User: What is the target?

Model: It is a DUF4440 domain-containing protein from a Candidatus Melainabacteria bacterium, possibly just one domain of it.

User: Here is the target sequence: MDTTTVQYEIQVLEDKLVEAELRPDPNFFQTYLDDNAIMVNEGNAAMMKDKVVAAHQPGAGPKFTRVEMFDMQIIDHGTAAVVVCNGEYEMPGKTHKLKFTRTWVKKPEGWRIVSGTVA

And the starting nanobody, numbered sequentially along its chain: QVQLVETGGGLVQAGGSLRLSCAASGRNSNFYNMAWFRQAPGTEREFVALISLGGGTSYADSVKGRFVISRDNDKNMAYLQMNSLKSEDTAIYYCGASKRTLISLNLRASEIDYWGQGTQVTVSS

Computed backbone of the complex, before any changes:
Amino acid sequence: MDTTTVQYEIQVLEDKLVEAELRPDPNFFQTYLDDNAIMVNEGNAAMMKDKVVAAHQPGAGPKFTRVEMFDMQIIDHGTAAVVVCNGEYEMPGKTHKLKFTRTWVKKPEGWRIVSGTVA
Amino acid sequence: QVQLVETGGGLVQAGGSLRLSCAASGRNSNFYNMAWFRQAPGTEREFVALISLGGGTSYADSVKGRFVISRDNDKNMAYLQMNSLKSEDTAIYYCGASKRTLISLNLRASEIDYWGQGTQVTVSS
Repeated sequence: MDTTTVQYEIQVLEDKLVEAELRPDPNFFQTYLDDNAIMVNEGNAAMMKDKVVAAHQPGAGPKFTRVEMFDMQIIDHGTAAVVVCNGEYEMPGKTHKLKFTRTWVKKPEGWRIVSGTVA
Repeated sequence: QVQLVETGGGLVQAGGSLRLSCAASGRNSNFYNMAWFRQAPGTEREFVALISLGGGTSYADSVKGRFVISRDNDKNMAYLQMNSLKSEDTAIYYCGASKRTLISLNLRASEIDYWGQGTQVTVSS
């Protein structure tokens, strides 16, 4: 089965997300999170868009040296797509292993993340 | 699979410049981050520079400010502009391709999925 147009578009955006996690790049999240997006991190209060963008400002969080996403599945639902993947975030002396889901919805202005989890 | 071919190596005087090119070909060759590594006699391959599919770059400390990595995705090419060359830059330079879902400030050789055959750079004093 060939990759669908939706899967290609979301893969491109997911590649940009991986880089935005490392640099970090708050502008990616300012652009691609829906204004009503909600992000749930296991064991923490849910975060709205403004908190997520703030967390990606340079100097706001840990400085990662390596970010990898793997075992990625992109499920095409037409005007929506669901991404499931594993992530590995490395910083000096410590590595975090995480599992992600992300839901993308096609809006008039383009694709936007409306929800996600990290565990 | 992906094949990588480096060109542009040669002999150059210290303080001079060279530009290396890496042509990528094969099925899905345009889905990779591109990197340069180098190996001097008796050493392991060491990371030089990375350019991601989206254009983000990373450099080894020993080359920052002197080397510039770039890519042309339409031509499936990666380039390494090497300026202010020193004798310690003498090495075989290898082009490498790594998975686009991995971004690192300093790639390990073990994270390269495909290697070119290498091109010799010799910096004379």

Where is the site?

Model: It spans the target's helical residues from Y8 to R23 and a strand from T65 to M69, with E90 nearby. The binder's CDR3 runs along that strand, while CDR2 meets the helical part. All structures and binding effects here are predictions from modelled interfaces, not measurements.

User: What does swapping the binder's E to D at position 111 do?

Model: It is predicted to improve binding. This CDR3 residue keeps its salt bridge to target R66 but no longer lies against it. The shorter acid may hold the charge pair more neatly. This variant becomes the working design.

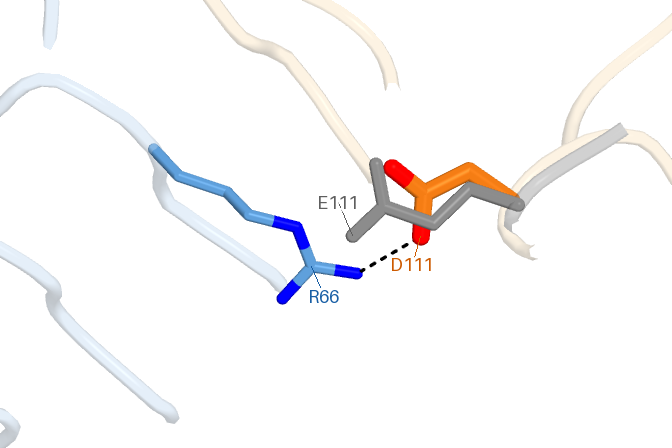
E to D at 111 beside target R66, with the old side chain gray, the new one orange and target residues blue. The close-ups each come from a single predicted structure, whose polar contacts are dashed; the discussion ignores those that don't recur across predictions.

User: And S to F at position 29?

Model: Computed binding goes down sharply. Binder S29, in CDR1, has no stable target contact, and the variant has no reliable placement, so contacts do not explain the loss.

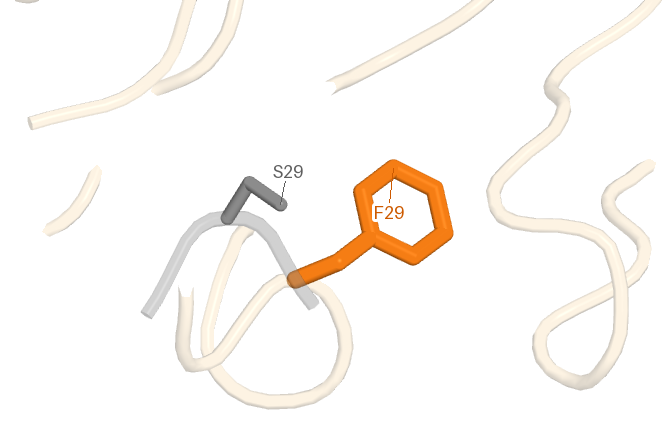
S to F at 29, overlaid on the working design's pose, with no target residue close enough to draw.

User: What about S to F at 29 together with T to R at 101?

Model: The pair is predicted to impair binding greatly. Binder T101, in CDR3, rests against target M69 and hydrogen-bonds to its backbone. The new arrangement is uncertain, and since F29 is already harmful alone, this says little about arginine.

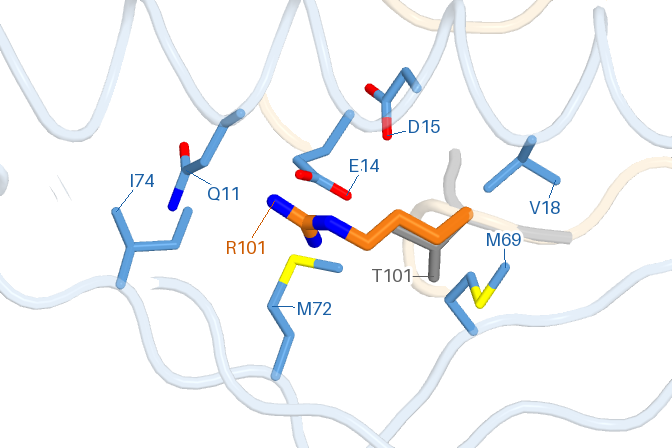
T to R at 101, with target residues including Q11, D15 and M69.

User: L to G at position 102?

Model: There is a large drop in computed binding. The CDR3 leucine lies across target R66 and E68. Glycine removes that cover and probably loosens the loop, though the variant cannot be placed with confidence.

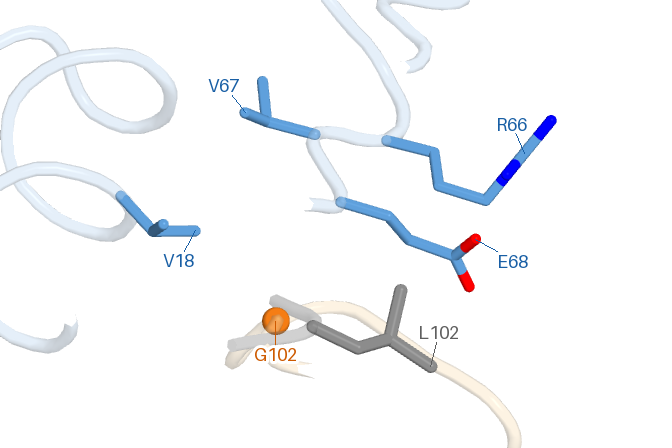
L to G at 102, with target V18, R66, V67 and E68.

User: Suppose S to F at 29 comes with F to Y at 31.

Model: Computed binding goes far down. Binder F31, in CDR1, only grazes target Y8, and no dependable pose shows where tyrosine sits. F29 could account for the loss by itself.

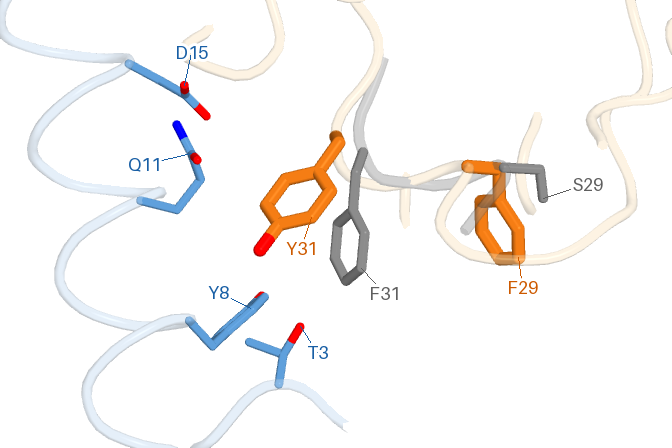
F to Y at 31 and S to F at 29, overlaid on the working design's pose near target T3, Y8, Q11 and D15.

User: How about R to H at 100 and N to H at 106?

Model: These CDR3 swaps are predicted to impair binding severely. Binder R100 forms a salt bridge with target D15, whereas N106 just brushes target T65. Shorter, mostly neutral histidine would replace that bridge poorly, but the pose is uncertain and neither swap is isolated.

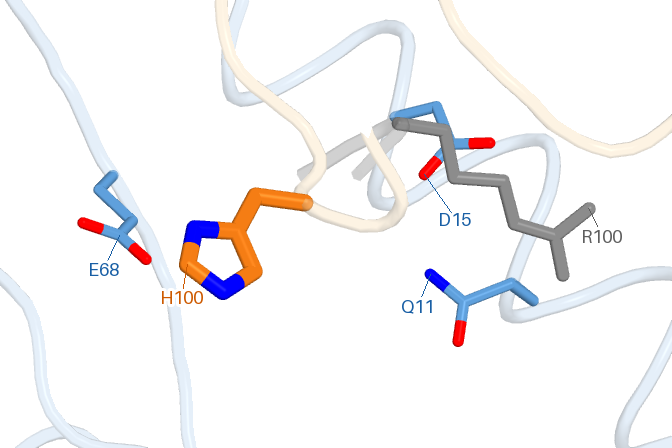
R to H at 100, overlaid on the working design's pose near target Q11, D15 and E68.

User: And F to Y at 31 on its own?

Model: Computed binding goes down steeply, and the binder has no convincing placement. The swap adds only a hydroxyl, and the old ring's faint contact with target Y8 does not explain so large an effect.

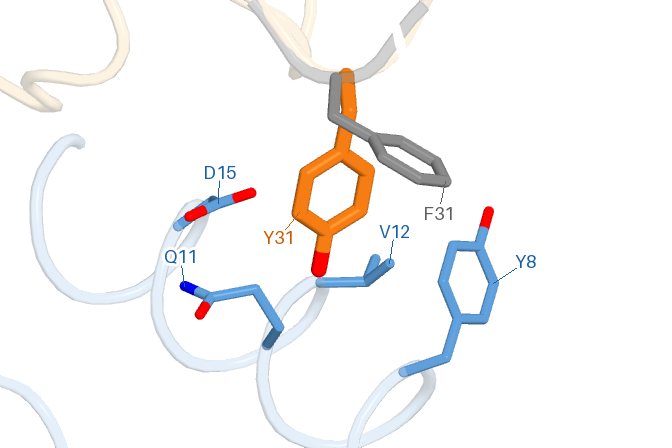
F to Y at 31, overlaid on the working design's pose near target Y8, Q11, V12 and D15.

User: What happens with T to P at 57 and I to P at 103?

Model: The prediction is greatly impaired binding. Binder T57, in CDR2, makes a backbone hydrogen bond to target R23. Binder I103, in CDR3, nestles against target V18, E19 and L22 and pairs its backbone with V67. Proline lacks a backbone NH and restricts the chain, so either swap could disrupt these bonds, although the new geometry is unresolved.

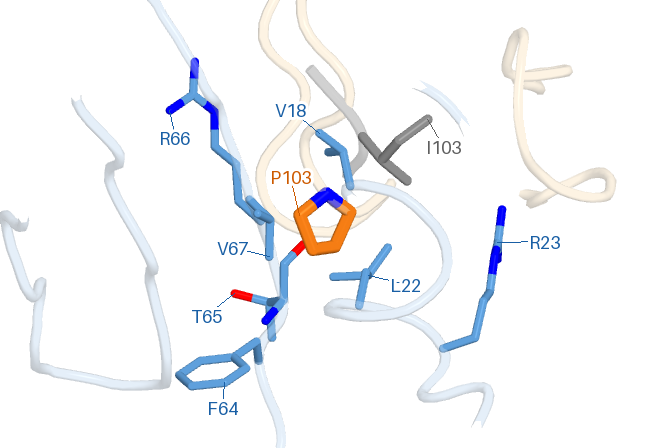
I to P at 103, overlaid on the working design's pose near target V18, L22 and V67.

User: R to N at 108 with D to N at 111?

Model: Computed binding goes down heavily. In CDR3, R108 bridges to target E90, despite sitting near the like-charged target R66, and D111 bridges to R66. No trustworthy pose emerges, but neutral asparagines can form neither salt bridge, a plausible cost that cannot be divided between them.

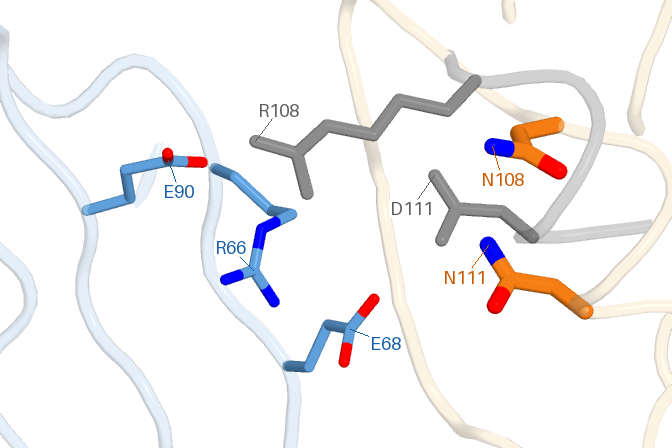
R to N at 108 and D to N at 111, with target R66, E68 and E90.

User: What about I to Y at 103 and R to K at 108?

Model: Together they are predicted to impair binding substantially, and the placement is unreliable. Tyrosine may be too bulky for isoleucine's spot by target V18 and L22. Lysine keeps the charge but may reach target E90 less well.

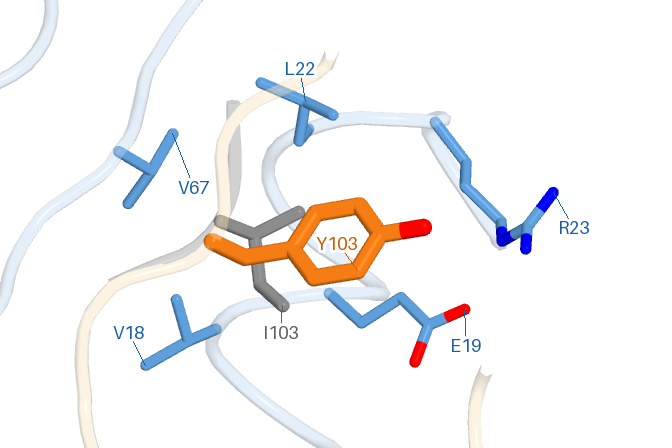
I to Y at 103, with target residues including V18, E19 and L22.

User: And I to Y at 103 with G to L at 56?

Model: Again computed binding goes far down, with no firm pose. Binder G56, in CDR2, lightly touches target E19 and R23, so leucine might crowd them. Both variants with Y103 fare badly, which casts suspicion on it without isolating it.

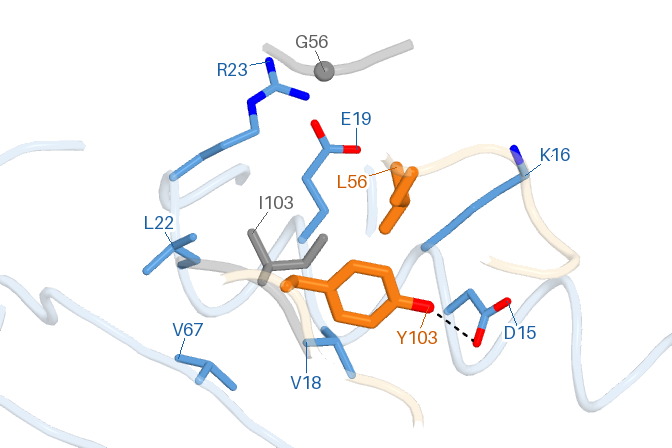
I to Y at 103 and G to L at 56, with target residues including V18, E19, L22 and R23.

User: T to V at 101 plus L to P at 105?

Model: This combination is predicted to impair binding markedly. Binder L105, in CDR3, touches target L22 and T65 and shares a backbone hydrogen bond with T65, which proline could disturb. Valine lacks the hydroxyl that T101 offers target M69. With the pose in doubt, neither can be singled out.

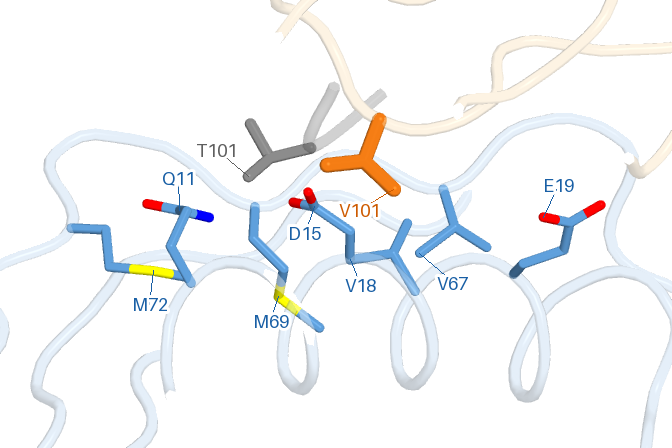
T to V at 101, overlaid on the working design's pose near target D15, V18 and M69.

User: What about F to Y at 31 with T to R at 101?

Model: Computed binding goes up. Where F31 only skimmed target Y8, Y31 hydrogen-bonds to target T3 and rests against T3, Y8 and Q11. Binder R101 gives up threonine's side-chain hydrogen bond but keeps the backbone pairing and contact with target M69, adding contact with Q11 and a salt bridge to D15.

The surroundings shift too. Binder L53 gains contact with target Y8, Q11 and V12. Binder S52 and S58 lose hydrogen bonds to target E19 and R23, respectively, and binder R100 stops resting on D15. Since Y31 alone is harmful, it may need R101 to support this arrangement, but R101 is never tried alone. Both swaps enter the working design.

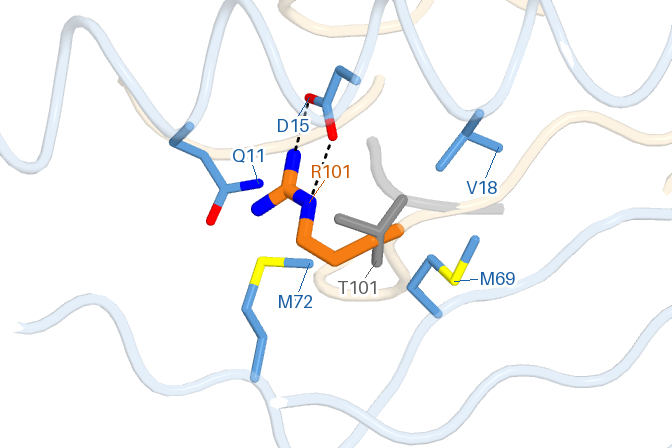
T to R at 101, with target residues including Q11, D15 and M69.

User: S to K at position 98?

Model: Predicted binding is much impaired. Binder S98, in CDR3, has no consistent target contact and the variant's pose is unclear, so contacts offer no explanation.

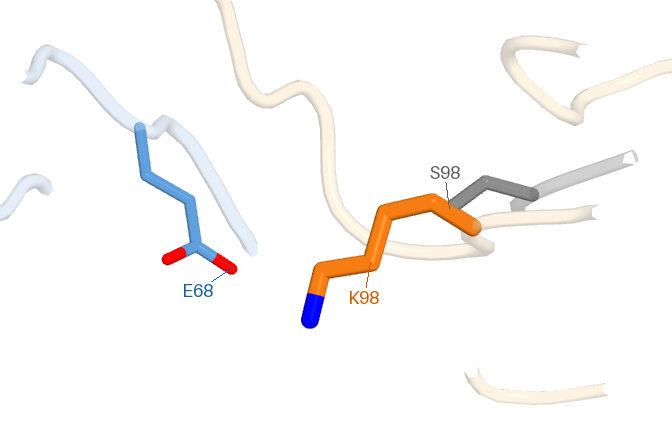
S to K at 98, with target E68.

User: S to F at 29 combined with L to G at 102?

Model: Computed binding goes down by a wide margin, without a credible pose. Binder S29 still makes no lasting contact, while glycine removes L102's contact with target E68. Each swap is also harmful alone in the earlier working design.

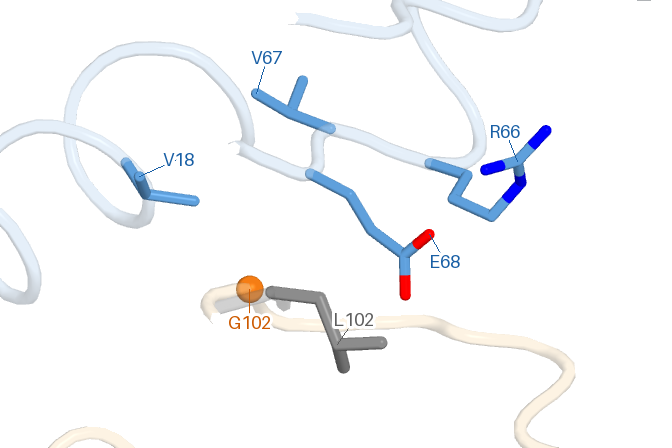
L to G at 102, with target V18, R66, V67 and E68.

User: How does S to M at position 52 fare?

Model: It is predicted to improve binding. The CDR2 serine hardly reaches target D15, whereas methionine settles against D15 and V18. Its long, flexible, nonpolar side chain probably fills space beside the helix. Binder L102 regains contact with target R66, while binder L53 loses Q11. The working design takes on M52.

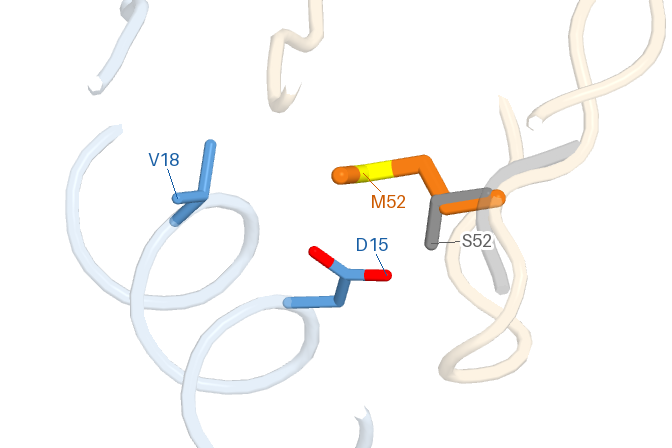
S to M at 52, with target D15 and V18.

User: And R to N at position 100?

Model: Computed binding goes down sharply. Binder R100 now lies against target E68 and forms a salt bridge with it, despite nearby target R66. Asparagine makes a hydrogen bond to target D15 instead, and binder L102 and R108 stop packing against R66. A neutral hydrogen bond seems a poor substitute for arginine's charge and reach.

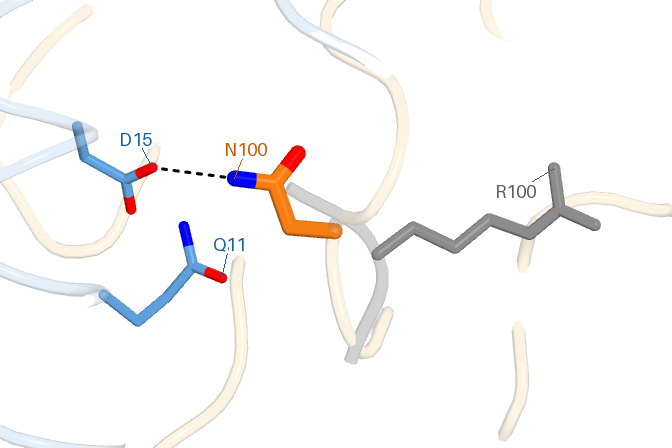
R to N at 100, with the old binder overlaid on the new pose near target Q11 and D15.

User: Which design is best overall, and what does this target want?

Model: The best carries E to D at 111, F to Y at 31, T to R at 101 and S to M at 52. Its modelled interface is confident, and its predicted binding is far better than the start's.

Its sequence is: QVQLVETGGGLVQAGGSLRLSCAASGRNSNYYNMAWFRQAPGTEREFVALIMLGGGTSYADSVKGRFVISRDNDKNMAYLQMNSLKSEDTAIYYCGASKRRLISLNLRASDIDYWGQGTQVTVSS

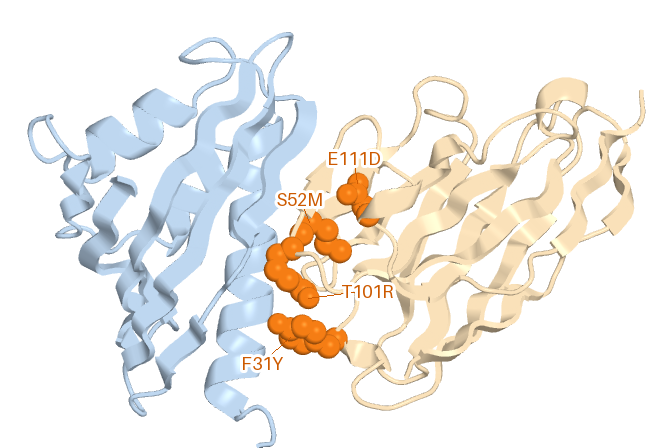
The whole final complex, with the target pale blue, the binder pale orange and the changed side chains as orange spheres.

The predictions favor a CDR3 whose backbone pairs with the target strand, through binder 101 with M69, 103 with V67 and 105 with T65. Around it they favor complementary charges: binder R100 for target E68, R101 for D15, R108 for E90 and the short acid D111 for R66.

They also favor nonpolar side chains, with binder L102 over target R66 and E68, I103 against V18 and L22, M52 against D15 and V18, and L53 against Y8 and V12. Binder Y31, beside target Q11, is favored only in company with R101.

The predictions argue against F29, K98, G102 and N100 in the binder. Prolines at contact positions, tyrosine at 103 and neutralizing 108 and 111 also look unfavorable, though that evidence comes only from paired swaps.